# Reading a minibinder interface with a DinB family protein

The target is a DinB family protein from a Chloroflexia bacterium. Its binding site spans helices rich in aromatic residues, leucine and glycine, along with loops that carry several charged side chains.

Target sequence: MATQTSTIALEDFRSGFLINWEEAFTDVTGIFLDKGTSMFETLATISAEEASRPVGGGCANIAAQVNHIWFYLDLTNRLGRGEDVGKPDWDGSWRVGKVDDDEWRRLVDQLRDAYEEVKRFASSFEGWDERFIGGAFGMLAHCAYHLGEIRACLCVIKGNRDNGA

Starting minibinder, 79 residues: SMSKSELVLMAVMGYIMYQYEAAQAKAGGGSEKLEDAFHDIFKQVAKLFKELKAQGASPEEIQRRLVELAERLIEEATS

Predicted complex (target, then binder):
Amino acid sequence: MATQTSTIALEDFRSGFLINWEEAFTDVTGIFLDKGTSMFETLATISAEEASRPVGGGCANIAAQVNHIWFYLDLTNRLGRGEDVGKPDWDGSWRVGKVDDDEWRRLVDQLRDAYEEVKRFASSFEGWDERFIGGAFGMLAHCAYHLGEIRACLCVIKGNRDNGA
Amino acid sequence: SMSKSELVLMAVMGYIMYQYEAAQAKAGGGSEKLEDAFHDIFKQVAKLFKELKAQGASPEEIQRRLVELAERLIEEATS
């Protein structure tokens, strides 16, 4: 190296990524979310009817948002398993309208499976460098961004109905 | 659970996906040329992975070879 370098321990990076990953999806510790607002905590409060509800403005409904997050994670996981994914239909990842209770449960469950696969990868992979760190942060940011959109939609939905019900 | 070599493939594919999104953003999004080029990159990297695994290459050698191929192909696709 032509200049003085700094290093960090792999376990410091891994711990930092995983605590943020867990906060985004399962267990809020107050890094960037309020208590109770992680992905799966949020989705547990949402019925299939609410997930299906049109939000106006050409915006995706909650079911479409969840499908899109899953599509991104699942595609990355399938490529990582060496699968031939063909030509992915990115625009199609948003084309979810009305879902019934079984379809909604499936969307949430498959997102949970994709989340767990990424968690296992991050817990085990040892070859981290700038390339892979950038990809990991990009993946986390993408998921957290769409969580924010889901929560904004939910806020509108709750404003249009009795929240005490 | 995944072997060390399989974890390497997942990391490299995640990196290529990240680079694809960055390239599309720089191009204004929706470039079919970039889509086709990156589809080919995924296929070539997967093919090399299978060859190296069949040859008994270490996870470290697999990582080096896959990253070298991916970076070369990405530069060709985005230059």

All structures and effects on binding described here are inferred by computation, not observed in experiments. Each trial makes one or more swaps in the binder and is compared with the baseline, the best design up to that point.

## 1. Glu21Gln

Problem: Glu21, in binder helix 1, rests against target Tyr72. What happens when its acid becomes an amide?

Solution: The swap is predicted to stabilize the complex and joins the baseline. Gln21 lies against target Trp90 instead. An uncharged side chain is probably easier to accommodate beside these aromatic rings.

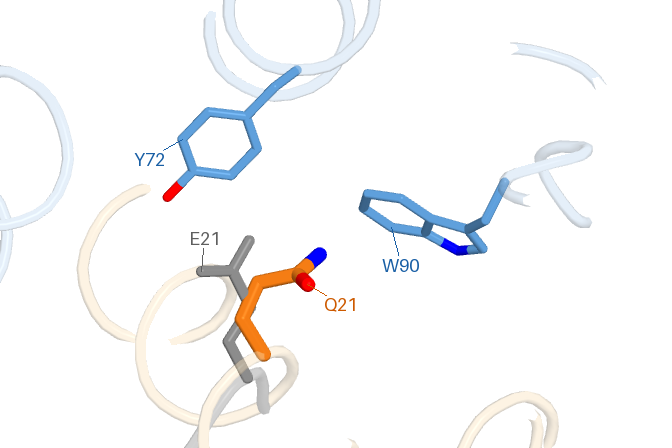
Glu21Gln, with the old side chain in gray, the new one in orange, and target Tyr72 and Trp90 in blue. Here and below, any dashes link polar atoms that lie close in one sampled model; the text goes by what most predictions agree on, which may be fewer bonds.

## 2. Tyr20Met

Problem: Tyr20, in binder helix 1, touches target Trp90 and hydrogen-bonds to it. How does methionine compare?

Solution: It is predicted to be neutral, so the baseline keeps tyrosine. Met20 still touches Trp90 without the hydrogen bond, suggesting that the bond adds little.

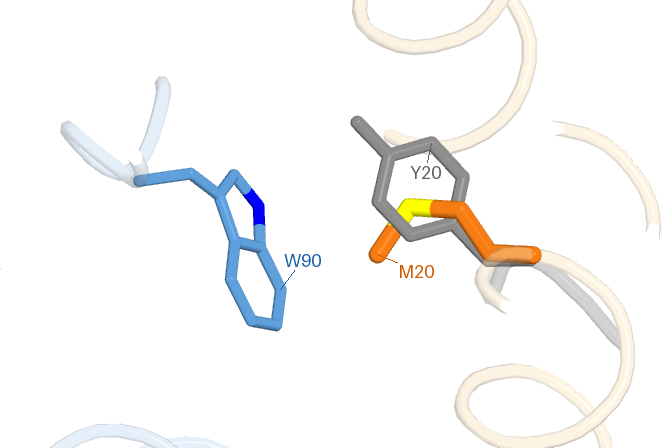
Tyr20Met beside target Trp90.

## 3. Phe42Trp

Problem: Phe42, in binder helix 2, meets target Leu79. What does a larger ring do?

Solution: The predicted effect is neutral, and Phe42 stays. Trp42 reaches target Pro88 as well as Leu79, while binder Met10 loses contact with target Glu117. The gain and loss may cancel, or both may be unimportant.

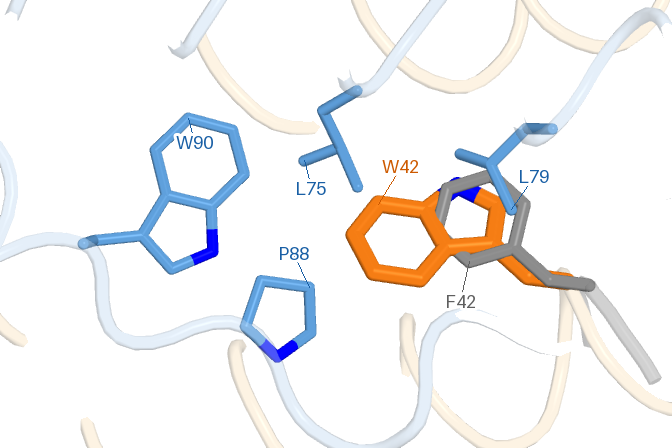
Phe42Trp with target Leu75, Leu79, Pro88 and Trp90.

## 4. Met13Lys + His39Glu

Problem: Binder Met13, in helix 1, covers target Leu79 and Gly80. Binder His39, in helix 2, touches target Gly86 and Lys87 and hydrogen-bonds to the Gly86 backbone. What if both become charged?

Solution: The pair is predicted to be strongly deleterious and is dropped. No reliable binding arrangement emerges. Placing a charge against Leu79 or removing the histidine's bond could each be costly.

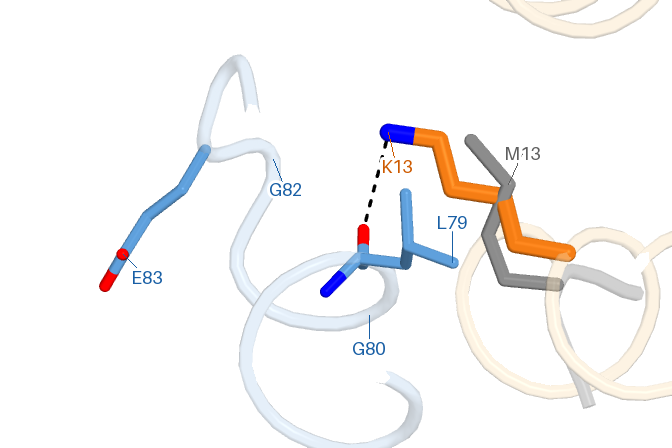
Met13Lys near target Leu79, Gly80, Gly82 and Glu83.

## 5. Ala11Phe

Problem: Ala11, in binder helix 1, sits among target Phe121, Phe125 and Phe132. How does another phenylalanine fare there?

Solution: It is predicted to destabilize the complex greatly, so alanine remains. The binder can no longer be placed with confidence, plausibly because the cluster leaves room for little more than a methyl group.

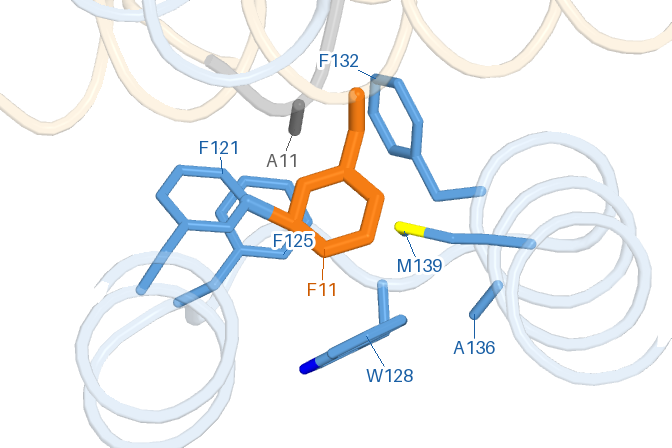
Ala11Phe among target residues including Phe121, Phe125 and Phe132.

## 6. Tyr20Leu

Problem: Binder Tyr20 offers target Trp90 a ring and a hydrogen bond. What follows from substituting leucine?

Solution: Leucine is predicted to be neutral, leaving the baseline unchanged. Leu20 keeps the Trp90 contact, and binder Met17 gains one with target Leu79. As with methionine, a sizeable nonpolar side chain seems sufficient.

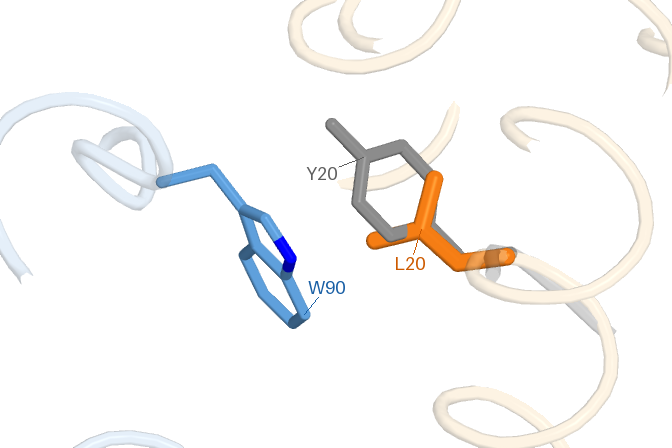
Tyr20Leu next to target Trp90.

## 7. Met17Trp + His39Gln

Problem: Met17, in binder helix 1, nestles against target Tyr72, Leu75 and Trp90, while binder His39 engages target Gly86 and Lys87. What do tryptophan and glutamine bring?

Solution: A large destabilization is predicted, and neither swap is kept. The binder's position becomes uncertain. A rigid indole may crowd a space that flexible methionine fits, although the loss of His39 could also be responsible.

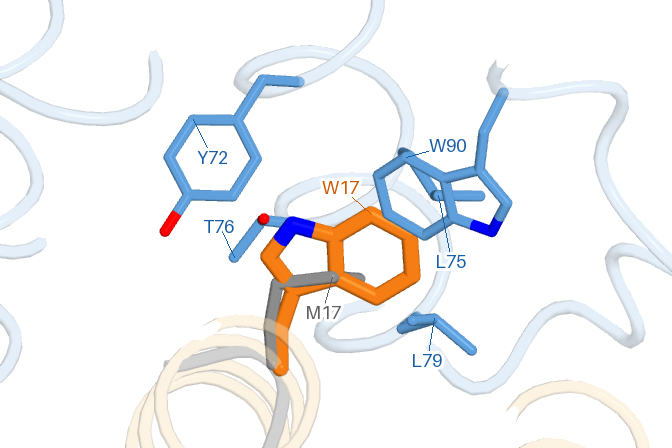
Met17Trp, overlaid on the earlier design's pose, with target Tyr72, Leu75 and Trp90.

## 8. Met13Ser + Glu71Tyr

Problem: Binder Met13 lies over target Leu79 and Gly80, and Glu71, in binder helix 3, forms a salt bridge with target Arg131. How does replacing both play out?

Solution: The variant is predicted to be strongly deleterious and is set aside. Ser13 touches Leu79 and hydrogen-bonds to its backbone but leaves Gly80. Tyr71 finds no lasting partner, and binder Met10 loses target Glu117. The new bond probably cannot repay the lost nonpolar surface and salt bridge.

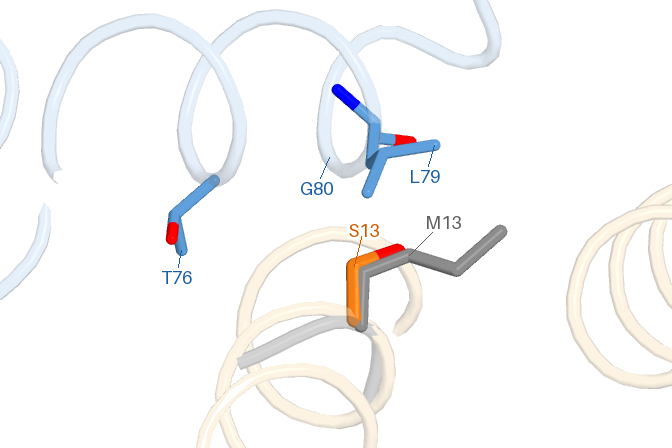
Met13Ser with target Thr76, Leu79 and Gly80.

## 9. Lys50Met

Problem: Lys50, in binder helix 2, only grazes target Gly82. Does changing it to methionine matter?

Solution: The swap is predicted to destabilize the complex, so lysine stays. Met50 makes no persistent contact with the target. So small a change in contacts does not explain the result.

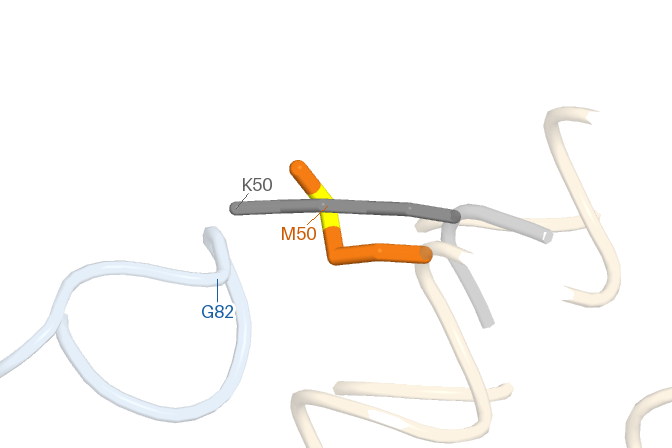
Lys50Met near target Gly82.

## 10. Lys4Leu + Val8Leu

Problem: In binder helix 1, Lys4 forms a salt bridge with target Glu126, and Val8 brushes target Phe125. What does leucine do at both positions?

Solution: Together the swaps are predicted to be highly deleterious, and the baseline stands. Leu8 settles against Phe125, but Leu4 disengages from the target. Losing the salt bridge may outweigh the added packing, or Leu8 may crowd the site.

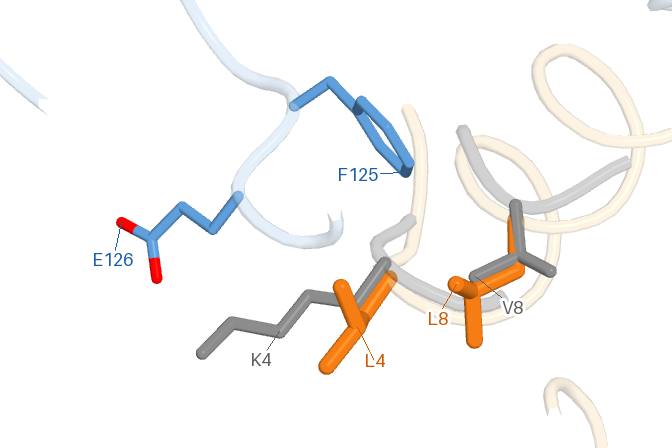
Lys4Leu + Val8Leu with target Phe125 and Glu126.

## 11. Tyr20Val + Gln63Phe

Problem: Binder Tyr20 contacts target Trp90. Gln63, in binder helix 3, touches target Gly127 and Phe132 and hydrogen-bonds to the Gly127 backbone. What if both become nonpolar?

Solution: This is predicted to destabilize the complex severely and is not carried forward. No dependable pose results. Phenylalanine cannot make the backbone bond, which is one possible cause. Valine, shorter and less suited to helices than methionine or leucine, is another.

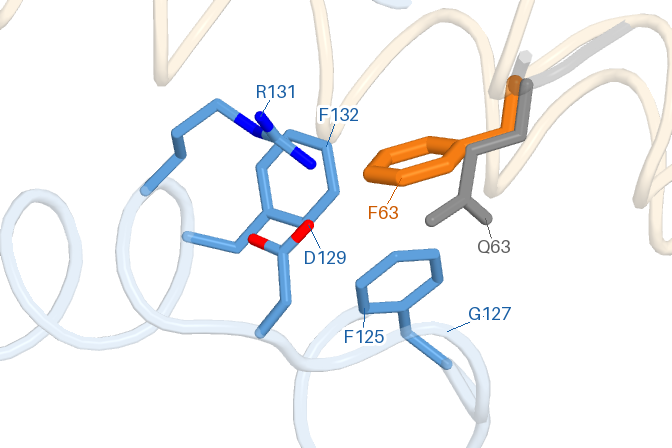
Gln63Phe, overlaid on the earlier design's pose, with target Phe125, Gly127, Arg131 and Phe132.

## 12. Glu35Asp + Ala57Val

Problem: Glu35, in binder helix 2, skims target Lys87, Pro88 and Trp90. Ala57, in a binder loop, has no regular target contact. What comes of a shorter acid and a bulkier loop residue?

Solution: The pair is predicted to be beneficial, and both swaps enter the baseline. Asp35 lightly touches Lys87, Val57 stays off the interface, and binder Met10 loses target Glu117. These contacts offer no clear explanation, and neither swap can be credited alone.

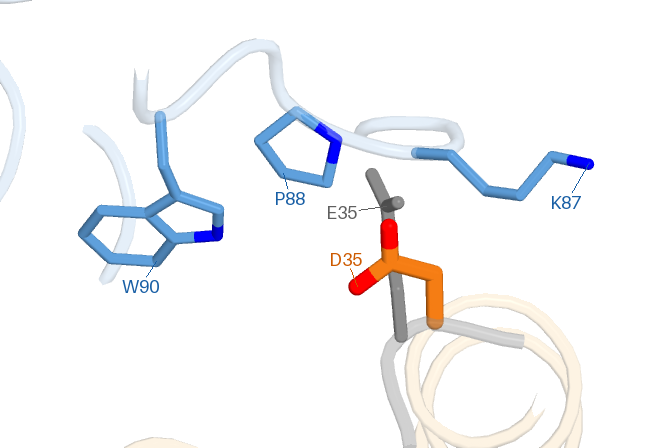
Glu35Asp beside target Lys87, Pro88 and Trp90.

## 13. Tyr15Met + Lys43His

Problem: Tyr15, in binder helix 1, leans on target Arg131 and Phe132. Lys43, in binder helix 2, just reaches target Asp84. How do methionine and histidine compare?

Solution: They are predicted to be deleterious and are dropped. Met15 keeps both partners, while His43 has no steady one. Binder Tyr18 and Val67 gain contacts with target Gly134 and Phe132, respectively. However, binder His39 loses a hydrogen bond to Asp84, and binder Gln63 loses its packing against target Gly127. These losses, or the missing ring, may tip the balance.

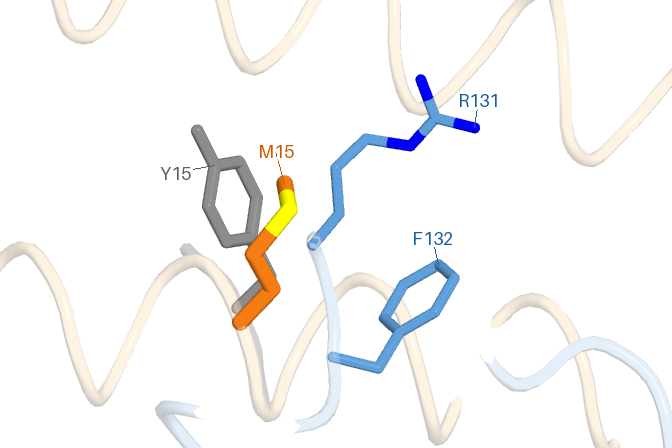
Tyr15Met with target Arg131 and Phe132.

## 14. Ala11Thr

Problem: Binder Ala11 faces target Phe121, Phe125 and Phe132. What does the modestly larger threonine do?

Solution: A strongly deleterious effect is predicted, so Ala11 stays. The model cannot settle on a bound position. Taken with Ala11Phe, this suggests a very tight space, where burying a hydroxyl may add a further cost.

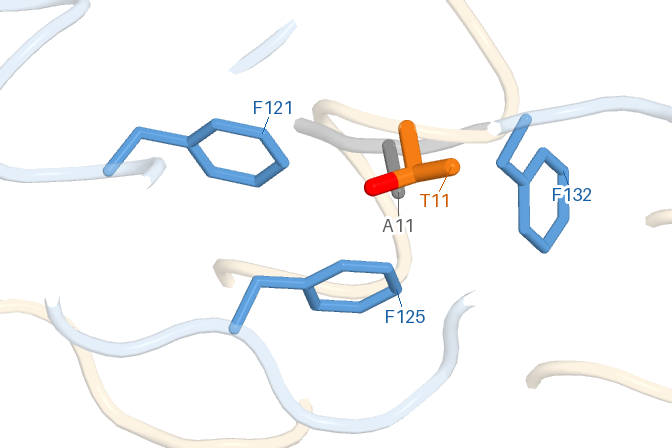
Ala11Thr among target Phe121, Phe125 and Phe132.

## 15. Leu7Tyr + Asp35Glu

Problem: Leu7, in binder helix 1, contacts target Phe121, Ser124 and Phe125, and binder Asp35 grazes target Lys87. What happens when both grow?

Solution: The combination is predicted to destabilize the complex and is not kept. Tyr7 adds target Arg120, Glu35 rests on Lys87, and binder Gln63 reaches Phe125, while binder Tyr20 loses its hydrogen bond to target Trp90. Tyrosine may fit less well despite its reach, or restoring Glu35 may undo an earlier gain.

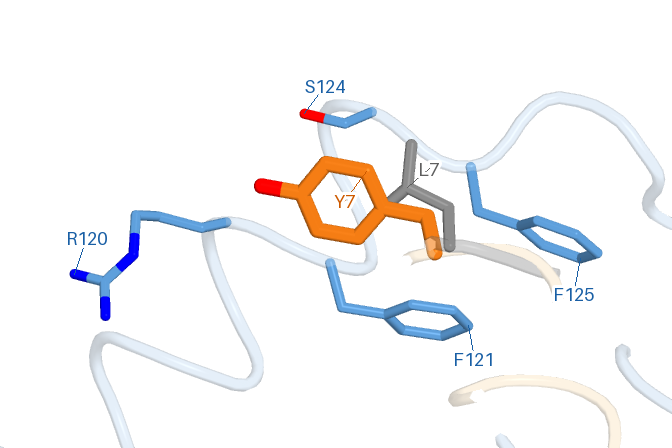
Leu7Tyr with target Arg120, Phe121, Ser124 and Phe125.

## 16. Asp36Trp + Val67Gln

Problem: Asp36, in binder helix 2, forms a salt bridge with target Lys87. Val67, in binder helix 3, touches target Arg131. What do an indole and an amide change?

Solution: They are predicted to destabilize the complex sharply, and the baseline holds. Trp36 lies against Lys87, and Gln67 meets target Phe132 as well as Arg131. The lost charge pair, or a polar group replacing nonpolar valine, could account for the cost.

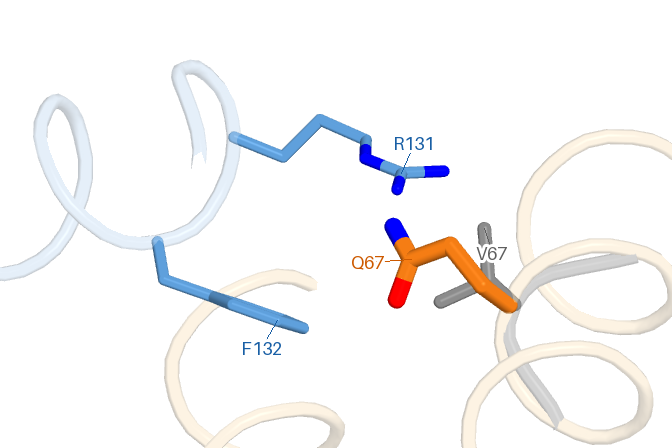
Val67Gln beside target Arg131 and Phe132.

## 17. Gln21Glu

Problem: Binder Gln21 sits against target Trp90. How does glutamate fare in the current baseline?

Solution: The reversal is predicted to be deleterious, so glutamine remains. Glu21 returns to target Tyr72. This agrees with trial 1 and supports a preference for a neutral amide here.

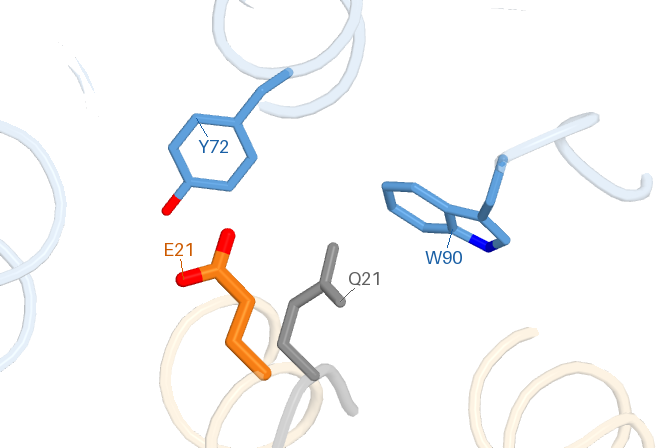
Gln21Glu with target Tyr72 and Trp90.

## 18. Met10Arg

Problem: Met10, in binder helix 1, touches target Asn77, Gly80 and Phe121. What does a long, positively charged side chain do there?

Solution: Arginine is predicted to stabilize the complex and joins the baseline. Arg10 keeps Gly80 and Phe121, adds target Thr76, and hydrogen-bonds to Asn77. Its hydrocarbon stem likely stands in for methionine while the side chain also satisfies a polar partner.

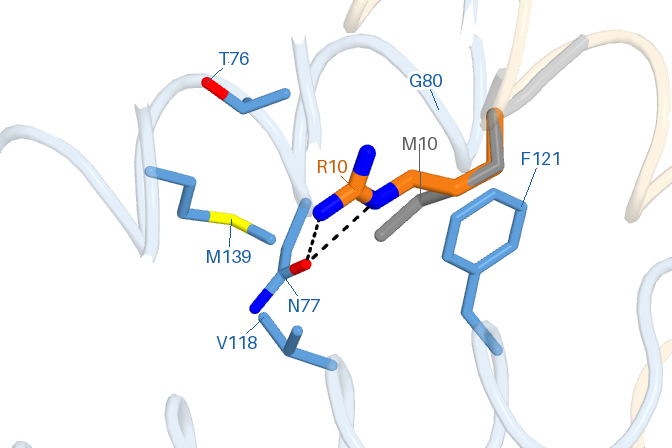
Met10Arg with target residues including Thr76, Asn77, Gly80 and Phe121.

## The resulting design and its lessons

The best design carries Met10Arg + Glu21Gln + Glu35Asp + Ala57Val and is predicted to form a far more stable complex than the starting design.

Final sequence: SMSKSELVLRAVMGYIMYQYQAAQAKAGGGSEKLDDAFHDIFKQVAKLFKELKAQGVSPEEIQRRLVELAERLIEEATS

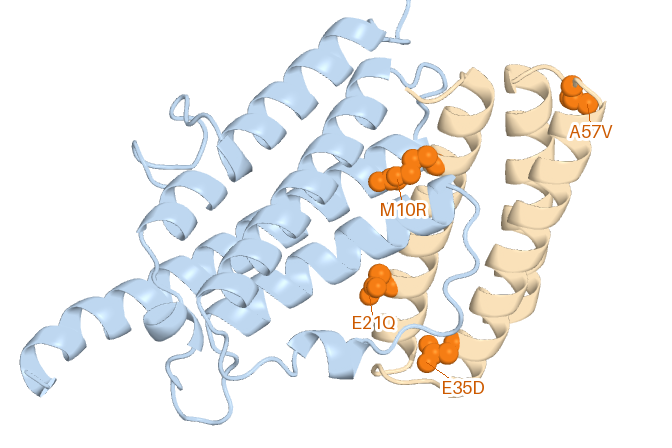
The whole final complex, with the target in pale blue, the binder in pale orange, and side chains that differ from the start as orange spheres.

The predictions favor an interface built around binder helix 1. The clearest preference is a tiny side chain at position 11, facing target Phe121, Phe125 and Phe132. Position 10 does better with arginine, which both packs and hydrogen-bonds, and position 21 with glutamine than with glutamate. Position 20 accepts tyrosine, methionine or leucine against target Trp90. Binder Leu7, Met13, Tyr15 and Met17 supply largely nonpolar packing that appears worth keeping, though each is changed only in paired swaps.

Around this core, the favored designs retain polar links: binder Lys4, Asp36 and Glu71 with target Glu126, Lys87 and Arg131, respectively, and binder His39 and Gln63 with target loops. That evidence also comes from paired swaps. Binder position 42 takes phenylalanine or tryptophan, while Lys50 and the combination of Asp35 with Val57 are favored for reasons the contacts leave open.

The predictions argue against enlarging binder Ala11, trading salt bridges for hydrophobic bulk, or assuming that a side chain is better merely because it touches more of the target.